Engineer: The target is a TusA family sulfurtransferase from Bacillota: MIKINCFGDICPVPILKINKELPKLRSGETLEVVCDHGCVVESIRDKYQHCDVTIEEVMNGVWEIHIIKN

The starting design is an antibody Fv, numbered sequentially along each chain: VH: EVQLVQSGAEVKKPGASVKVSCKASGYNVAELLIYWVRQAPGQGLEWIGEIYGEFDYTNFNEKFKSRATLTVDTSTSTAYLELSSLRSEDTAVYYCARLGPDNYWGQGTLVTVSS VL: DIQMTQSPSSLSASVGDRVTITCKASQNIYRDLAWFQQKPGKAPKGLIYSASNLQSGVPSRFSGSGSGTDFTLTISSLQPEDFATYYCQQYFSGRLTFGQGTKVEIK

The predicted pose of the binder on its target:
């Protein structure tokens, strides 16, 4: 599992971080993303439709996102 | 924990350039999304642009796009704003900042543009 | 650009008063709203992030609420050190915009 911290980041920066880290994972591994920006959540759903993605709002305005590499 | 420490006040003539520094401690500056904002005397806050050095990402307020340059120097963990072709209306306090749960602002750099 | 409109532009209050400041966004910004305080000659200081989350070291008399387009900063019992200008800021888009500020003055 690779974890990336996207607090204080707004689009497109979180997507750039994910695209850097996702190729480093093996199939079935998880990338964990933490963010405080609602636009990031929508962008991740759109751009990673081919992955298994789970999204949880763990605090008001704070999300934990898991992207499982196929 | 991130602290942002800026360079000192500057006095410039119209047509000159200024380069304001913003040193980040506790983090590599290239791994931070850094915003630049200014505040003219008695006025509100105005966004200039933003930089994320690791990906060579910059984005600018159209008002400043032709005159502003944002860079980072990872060896000194310092971000820079350079503003060229200065005019008297560029007199302001210039801030670097980052957002998030530990929202941080630099202390500000007064740039005075006068004849 | 997303416009941020604060109300009121200024107010007079006494120590101990409850103060409420509002901020309205021109479009849905979800909860991507910060509040900060600025005293004359000083850098802004962060108070609230994500509309309602208190920044570290900020007194509990400060609170934020709202989502979507309408947001509120509340100071439950105003203290002498709270006389300042307060700004809201959206960070939903990469093009940051700020409210025009609300000056809180001694009555």
């Amino acid at each position: 599992m690779i974890k990336i911290n996207c607090f204080g980041d707004i689009c497109p920066v979180p997507i750039l971080k994910i695209n850097k880290e996702l190729p480093k994972l093996r199939s079935g591994e998880t990338l964990e993303v933490v963010c405080d920006h609602g636009c990031v959540v929508e962008s991740i759903r759109d751009k990673y439709q081919h992955c298994d993605v789970t999204i949880e709002e763990v605090m008001n305005g704070v999300w934990e996102i898991h992207i499982i590499k196929n | 924990e991130v602290q942002l420490v800026q360079s000192g006040a500057e006095v410039k003539k119209p047509g000159a350039s200024v380069k304001v520094s913003c040193k980040a401690s506790g983090y590599n500056v290239a791994e931070l999304l850094i915003y630049w904002v200014r505040q003219a005397p008695g006025q509100g806050l105005e966004w200039i642009g933003e930089i994320y050095g690791e990906f060579d990402y910059t984005n600018f307020n159209e008002k400043f796009k032709s005159r502003a340059t944002l860079t980072v120097d990872t060896s000194t963990s310092t971000a820079y704003l350079e503003l060229s072709s200065l005019r008297s209306e560029d007199t302001a306090v210039y801030y670097c900042a980052r957002l998030g749960p530990d929202n941080y602002w630099g202390q500000g750099t007064l740039v005075t543009v006068s004849s | 650009d997303i416009q941020m409109t604060q109300s009121p532009s200024s107010l007079s209050a006494s120590v101990g008063d409850r103060v409420t400041i509002t901020c309205k966004a021109s479009q849905n910004i979800y909860r991507d709203l910060a509040w900060f305080q600025q005293k004359p000659g000083k850098a802004p200081k962060g108070l609230i992030y994500s509309a309602s989350n208190l920044q570290s070291g900020v007194p509990s008399r400060f609170s934020g609420s709202g989502s979507g387009t309408d947001f509120t900063l509340t100071i439950s019992s105003l203290q002498p050190e709270d006389f300042a200008t307060y700004y809201c800021q959206q960070y939903f888009s990469g093009r940051l915009t700020f409210g025009q500020g609300t000056k809180v003055e001694i009555k």

How does it sit?

Analyst: Every structure and binding outcome here is computed, and none is measured. Heavy-chain L33, Y35, Y52 and Y57 cover the target's I10, P12 and V13. Heavy-chain F55 lies against helical L16, K17 and K20, while E54 forms a salt bridge with K20. Light-chain Y30, D32, Y91 and F92 meet the target's I10, H37, G38, C39 and E42.

Engineer: With heavy-chain Y52Q/Y57W/P101I and light-chain S93K, how does binding compare?

Analyst: It is predicted to improve. Heavy-chain Q52 keeps tyrosine's contact with target V13, and the larger W57 extends from P12 to I10 and V13. Unlike proline, I101 engages the target, packing against F7 and hydrogen-bonding to D36 through its backbone. Light-chain K93 only grazes I10 and H37. Light-chain R31 and S50 gain hydrogen bonds to target N60, while Y30 loses its bond to E42. No substitution can take sole credit, and all four carry forward as the parent, the best design so far.

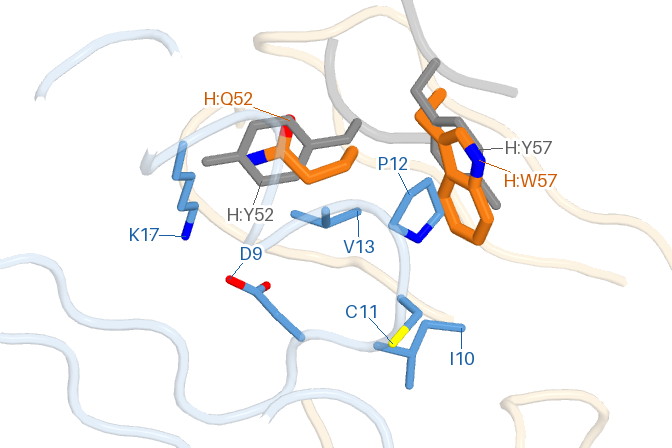
Heavy-chain Y57W and Y52Q near target I10, P12 and V13, with old side chains gray, new ones orange and target residues blue. In every panel, a dashed line is a polar contact in that particular model; the text counts only contacts that most of the models share.

Engineer: Does heavy-chain R98L weaken or strengthen binding?

Analyst: It weakens predicted binding sharply. Arginine hydrogen-bonds to the backbone of target F7, whereas leucine, shorter and lacking a side-chain donor, makes no lasting contact. We keep R98.

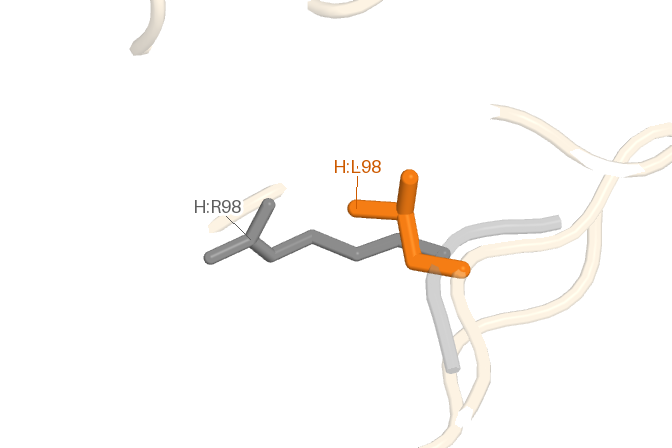
Heavy-chain R98L, with the old binder overlaid on the new pose and no target residue near enough to draw.

Engineer: Does heavy-chain D102Y outperform the parent?

Analyst: No, they are predicted to perform alike. Tyrosine packs against target F7, which aspartate only brushes, but light-chain S50 loses a hydrogen bond to N60, perhaps offsetting that. D102 stays.

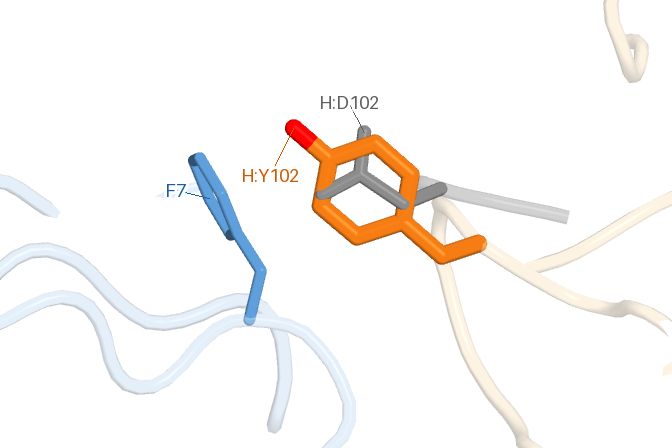
Heavy-chain D102Y beside target F7.

Engineer: Is heavy-chain I101T likely to gain or lose affinity?

Analyst: It is expected to lose affinity. Both the packing against target F7 and the backbone bond to D36 disappear. Isoleucine's greater nonpolar bulk probably suits the phenyl ring and steadies the loop, so it stays.

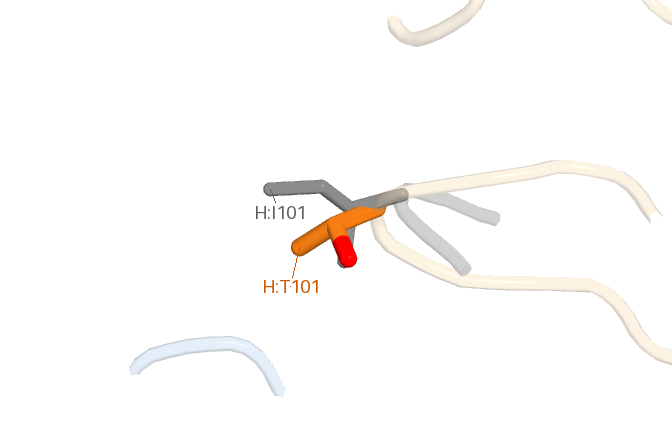
Heavy-chain I101T, with the old binder overlaid on the new pose and no target residue near enough to draw.

Engineer: Does light-chain Y49R reduce binding?

Analyst: No, it increases predicted binding. This framework tyrosine only skims target M59 and V62. Arginine reaches D36, forming a salt bridge and a hydrogen bond to its backbone. A long, positive donor seems well matched to that acidic loop residue, and this mutant becomes the parent.

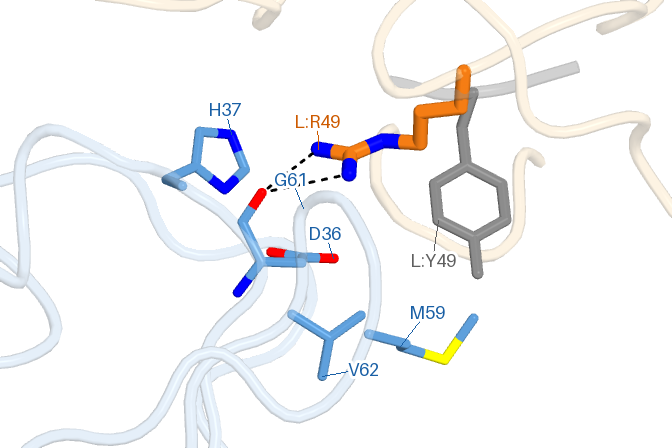
Light-chain Y49R near target D36, M59 and V62.

Engineer: Is light-chain S50D worth pursuing?

Analyst: No, it is predicted to bind far worse. Serine nestles against target N60 and makes a backbone hydrogen bond to it. Aspartate merely brushes W63, and light-chain N53 loses its bonds to N60 too. A larger, charged group probably disrupts this close fit, so S50 stays.

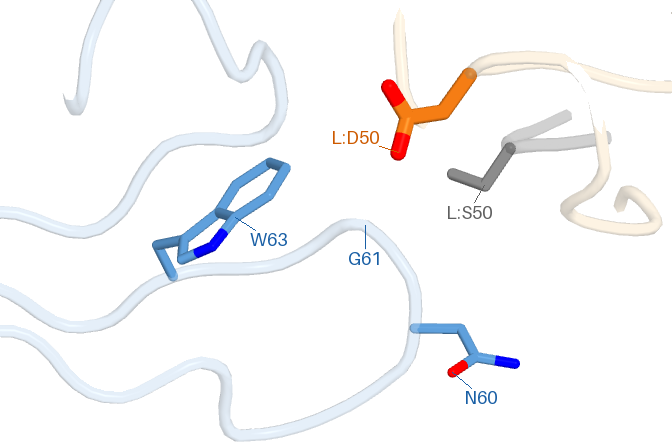
Light-chain S50D near target N60, G61 and W63.

Engineer: After light-chain G94N, how does binding compare with the parent?

Analyst: The mutant is predicted to bind better. Glycine, in CDR-L3, hardly reaches target I10. Asparagine packs against it and hydrogen-bonds to the backbone of C11, apparently satisfying a polar group in a largely nonpolar stretch. N94 joins the parent.

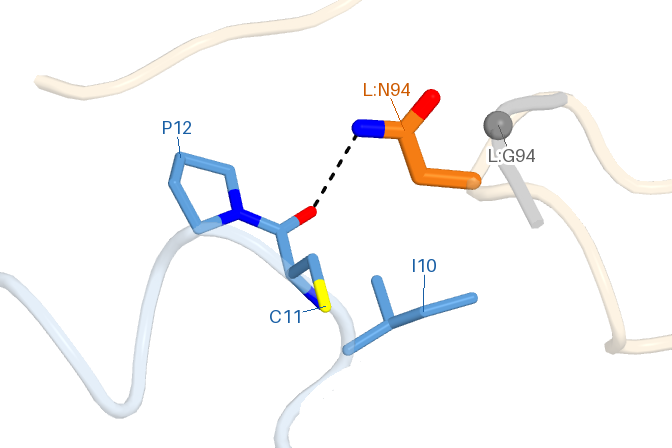
Light-chain G94N beside target I10, C11 and P12.

Engineer: Does light-chain R49I weaken or strengthen binding?

Analyst: It greatly weakens modelled binding. In the current parent, arginine holds the backbone of target D36, while isoleucine finds no stable contact. As with tyrosine, the missing bond is the likely cost. R49 remains.

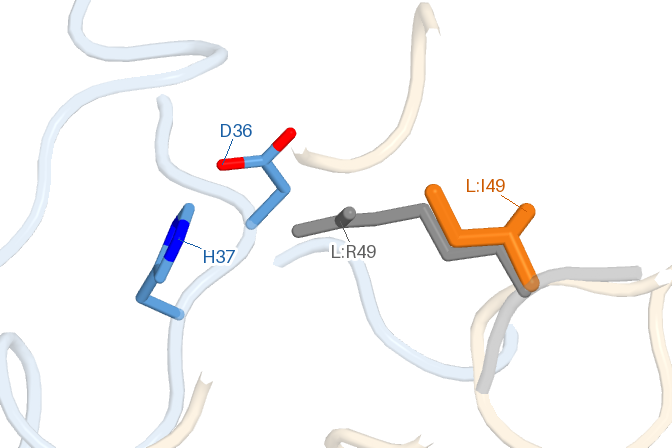
Light-chain R49I near target D36 and H37.

Engineer: Does light-chain N94T outperform the parent?

Analyst: No, it is predicted to underperform. Threonine still packs against target I10 but loses the bond to C11's backbone. Glycine lacks that bond too, suggesting that the amide's reach matters. We keep N94.

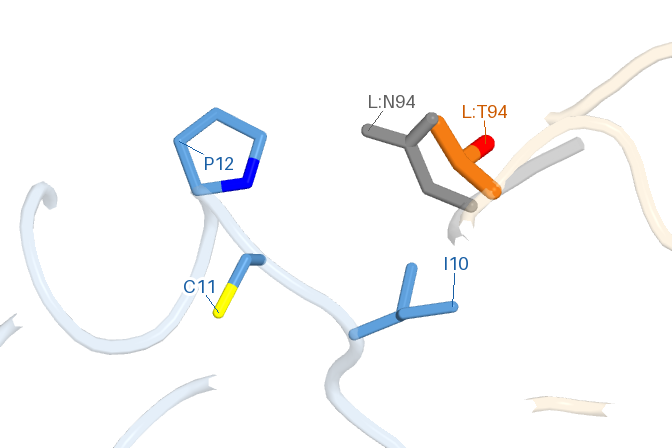
Light-chain N94T beside target I10 and C11.

Engineer: Would heavy-chain G100P gain or lose affinity?

Analyst: A large loss is predicted. Glycine only grazes target G8 and D36, and proline makes no lasting contact. However, heavy-chain R98 and I101 lose their hydrogen bonds to F7 and D36. Proline's rigid ring probably distorts CDR-H3, so G100 stays.

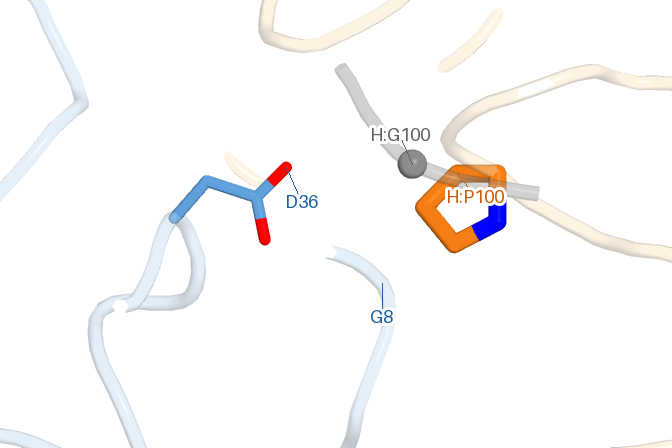
Heavy-chain G100P near target G8 and D36.

Engineer: Does heavy-chain V29I/L33I/W57Y with light-chain R49Y reduce binding?

Analyst: Yes, predicted binding falls steeply. Heavy-chain position 29 stays off the target, while position 33 loses I10 and position 57 loses L16. Light-chain Y49 gives up the D36 bond, and N94 its C11 bond. The blame cannot be apportioned, and none of the substitutions is kept.

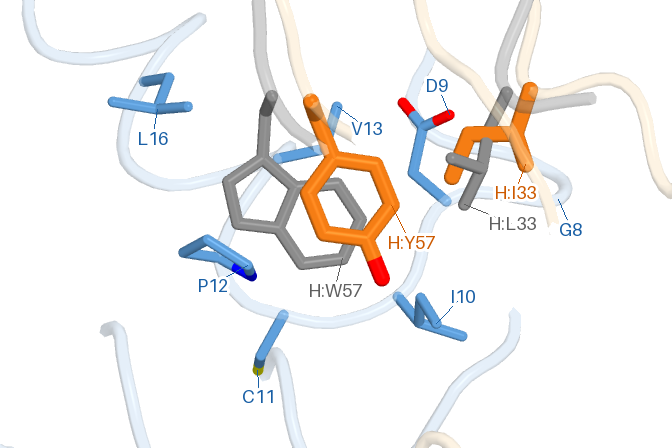
Heavy-chain W57Y and L33I near target D9, I10, P12, V13 and L16.

Engineer: Is light-chain Y91D worth pursuing?

Analyst: No, its computed binding is much worse. Tyrosine packs against target H37, whereas aspartate contacts I10 instead. Losing the ring and placing a charge against a nonpolar side chain plausibly outweigh the polar contacts gained elsewhere. Y91 stays.

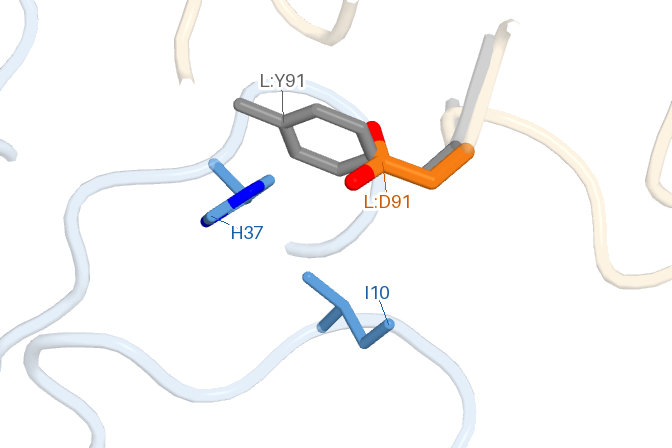
Light-chain Y91D near target I10 and H37, with the old binder overlaid on the new pose.

Engineer: How does heavy-chain L33F/F55L/I101R with light-chain N53I compare?

Analyst: It is predicted to bind far worse. In the parent, these positions hold the target's D9, I10 and V13, its helix, F7 and D36, and N60, respectively. The mutant has no reliable placement, so its contacts cannot explain the drop. The parent stands.

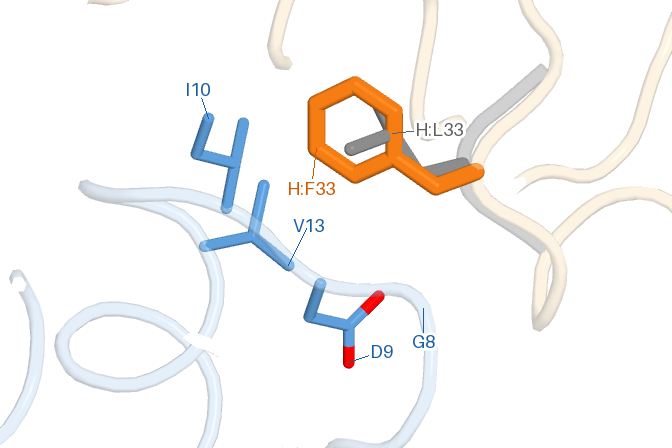
Heavy-chain L33F near target D9, I10 and V13, with the mutant overlaid on the parent's pose.

Engineer: Does light-chain N53K weaken or strengthen binding?

Analyst: It weakens binding severely in the prediction. Asparagine hydrogen-bonds to both the backbone and side chain of target N60. Lysine only packs there, and light-chain S50 loses its hold as well. An amide, which both donates and accepts hydrogen bonds, seems the better partner. N53 stays.

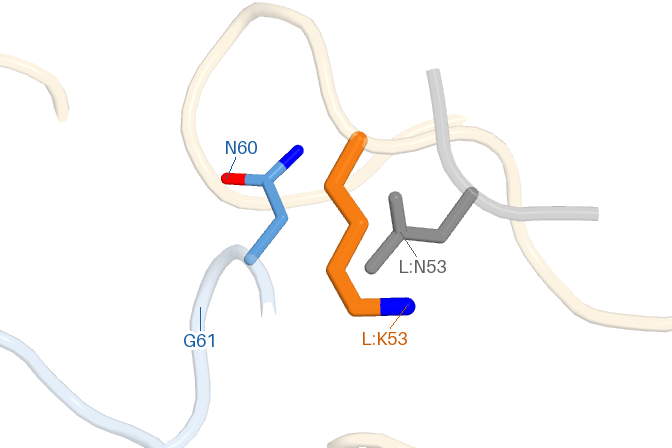
Light-chain N53K beside target N60 and G61.

Engineer: Does heavy-chain Y35L outperform the parent?

Analyst: No, it is predicted to underperform by a wide margin. Tyrosine only brushes target I10, so losing that contact explains little. Light-chain S50 also loses N60, and N94 its packing on I10, hinting that the ring supports the wider binding surface. We keep Y35.

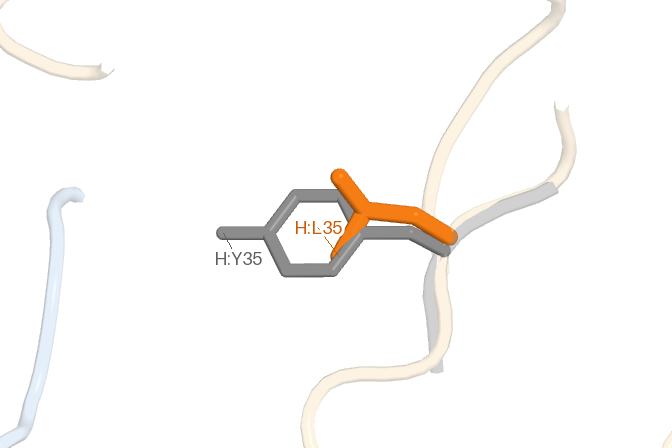
Heavy-chain Y35L, with the old binder overlaid on the new pose and no target residue near enough to draw.

Engineer: Is light-chain N53V likely to gain or lose affinity?

Analyst: A loss is predicted, though smaller than with lysine. Valine likewise packs against target N60 without either hydrogen bond, and light-chain R49 switches from D36's backbone to N60's. Both replacements point to the amide's value, so it remains.

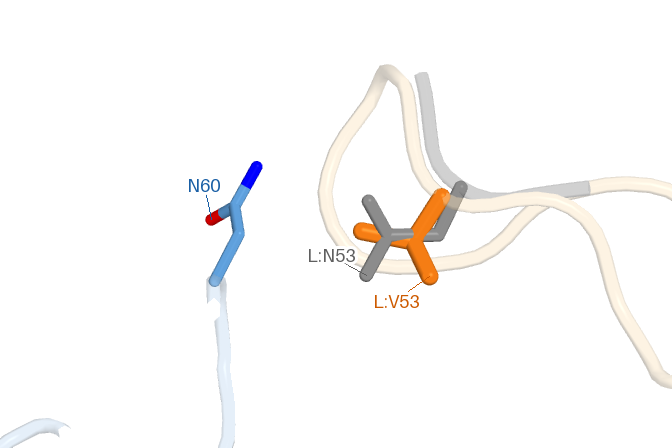
Light-chain N53V beside target N60.

Engineer: Does heavy-chain Y35D/F55S/W57F/G100H reduce binding?

Analyst: Yes, predicted binding drops substantially. Heavy-chain D35 has no stable contact, S55 abandons the target's L16, K17 and K20, and F57 retains only P12. H100 gains I10 and H37, but the pose shifts. Lost helix coverage may contribute, though no single cause is isolated. The parent is unchanged.

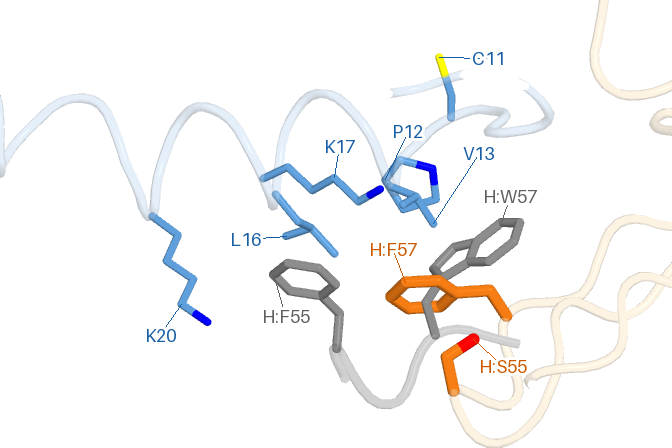
Heavy-chain W57F and F55S near target P12, V13, L16, K17 and K20.

Engineer: Is heavy-chain L99H worth pursuing?

Analyst: No, it is expected to bind far worse. Leucine lightly touches target G8 and H37. Histidine packs against I10, but the binder shifts, pulling heavy-chain L33 off D9 and V13, and F55 off K20. The polar ring probably fits poorly here, so L99 stays.

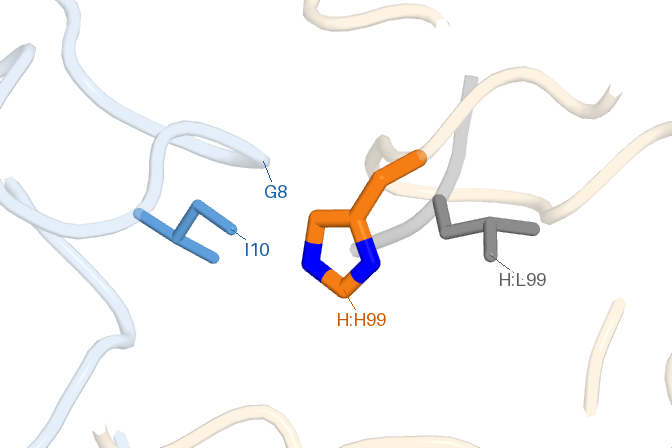
Heavy-chain L99H near target G8 and I10.

Engineer: Which design comes out best?

Analyst: The one carrying heavy-chain Y52Q/Y57W/P101I and light-chain Y49R/S93K/G94N. It has a confidently modelled interface and is predicted to bind far better than the start: VH: EVQLVQSGAEVKKPGASVKVSCKASGYNVAELLIYWVRQAPGQGLEWIGEIQGEFDWTNFNEKFKSRATLTVDTSTSTAYLELSSLRSEDTAVYYCARLGIDNYWGQGTLVTVSS VL: DIQMTQSPSSLSASVGDRVTITCKASQNIYRDLAWFQQKPGKAPKGLIRSASNLQSGVPSRFSGSGSGTDFTLTISSLQPEDFATYYCQQYFKNRLTFGQGTKVEIK

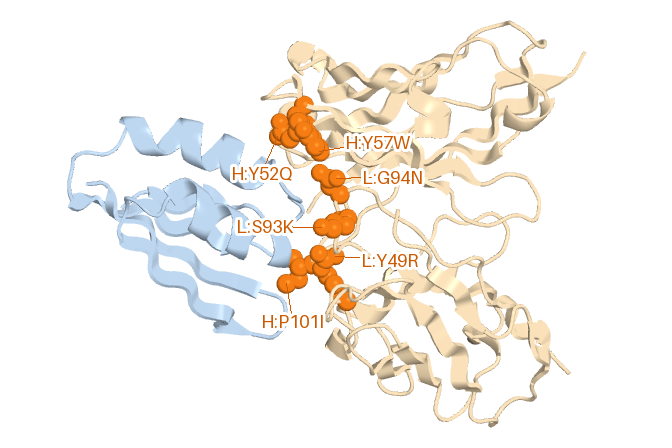
The final complex, with the target pale blue, the binder pale orange and side chains that differ from the start as orange spheres.

Engineer: What does this target want from a binder?

Analyst: The predictions favor nonpolar coverage combined with well-placed hydrogen bonds, often to the target's loop backbone. Heavy-chain L33, F55 and W57 cover the surface from target D9 to K20, although they change only in combinations, leaving their individual worth uncertain. Heavy-chain 101 suits a bulky aliphatic side chain against F7, and light-chain 91 an aromatic ring against H37.

The favored polar partners are arginine at heavy-chain 98 for F7's backbone, arginine at light-chain 49 for D36, asparagine at light-chain 94 for C11's backbone, and light-chain S50 and N53 for N60.

The predictions argue against charge at light-chain 50, 53 or 91, and against trading hydrogen-bonding side chains for nonpolar ones. They also favor preserving heavy-chain Y35, L99 and G100, which hardly touch the target but appear to position the residues that do.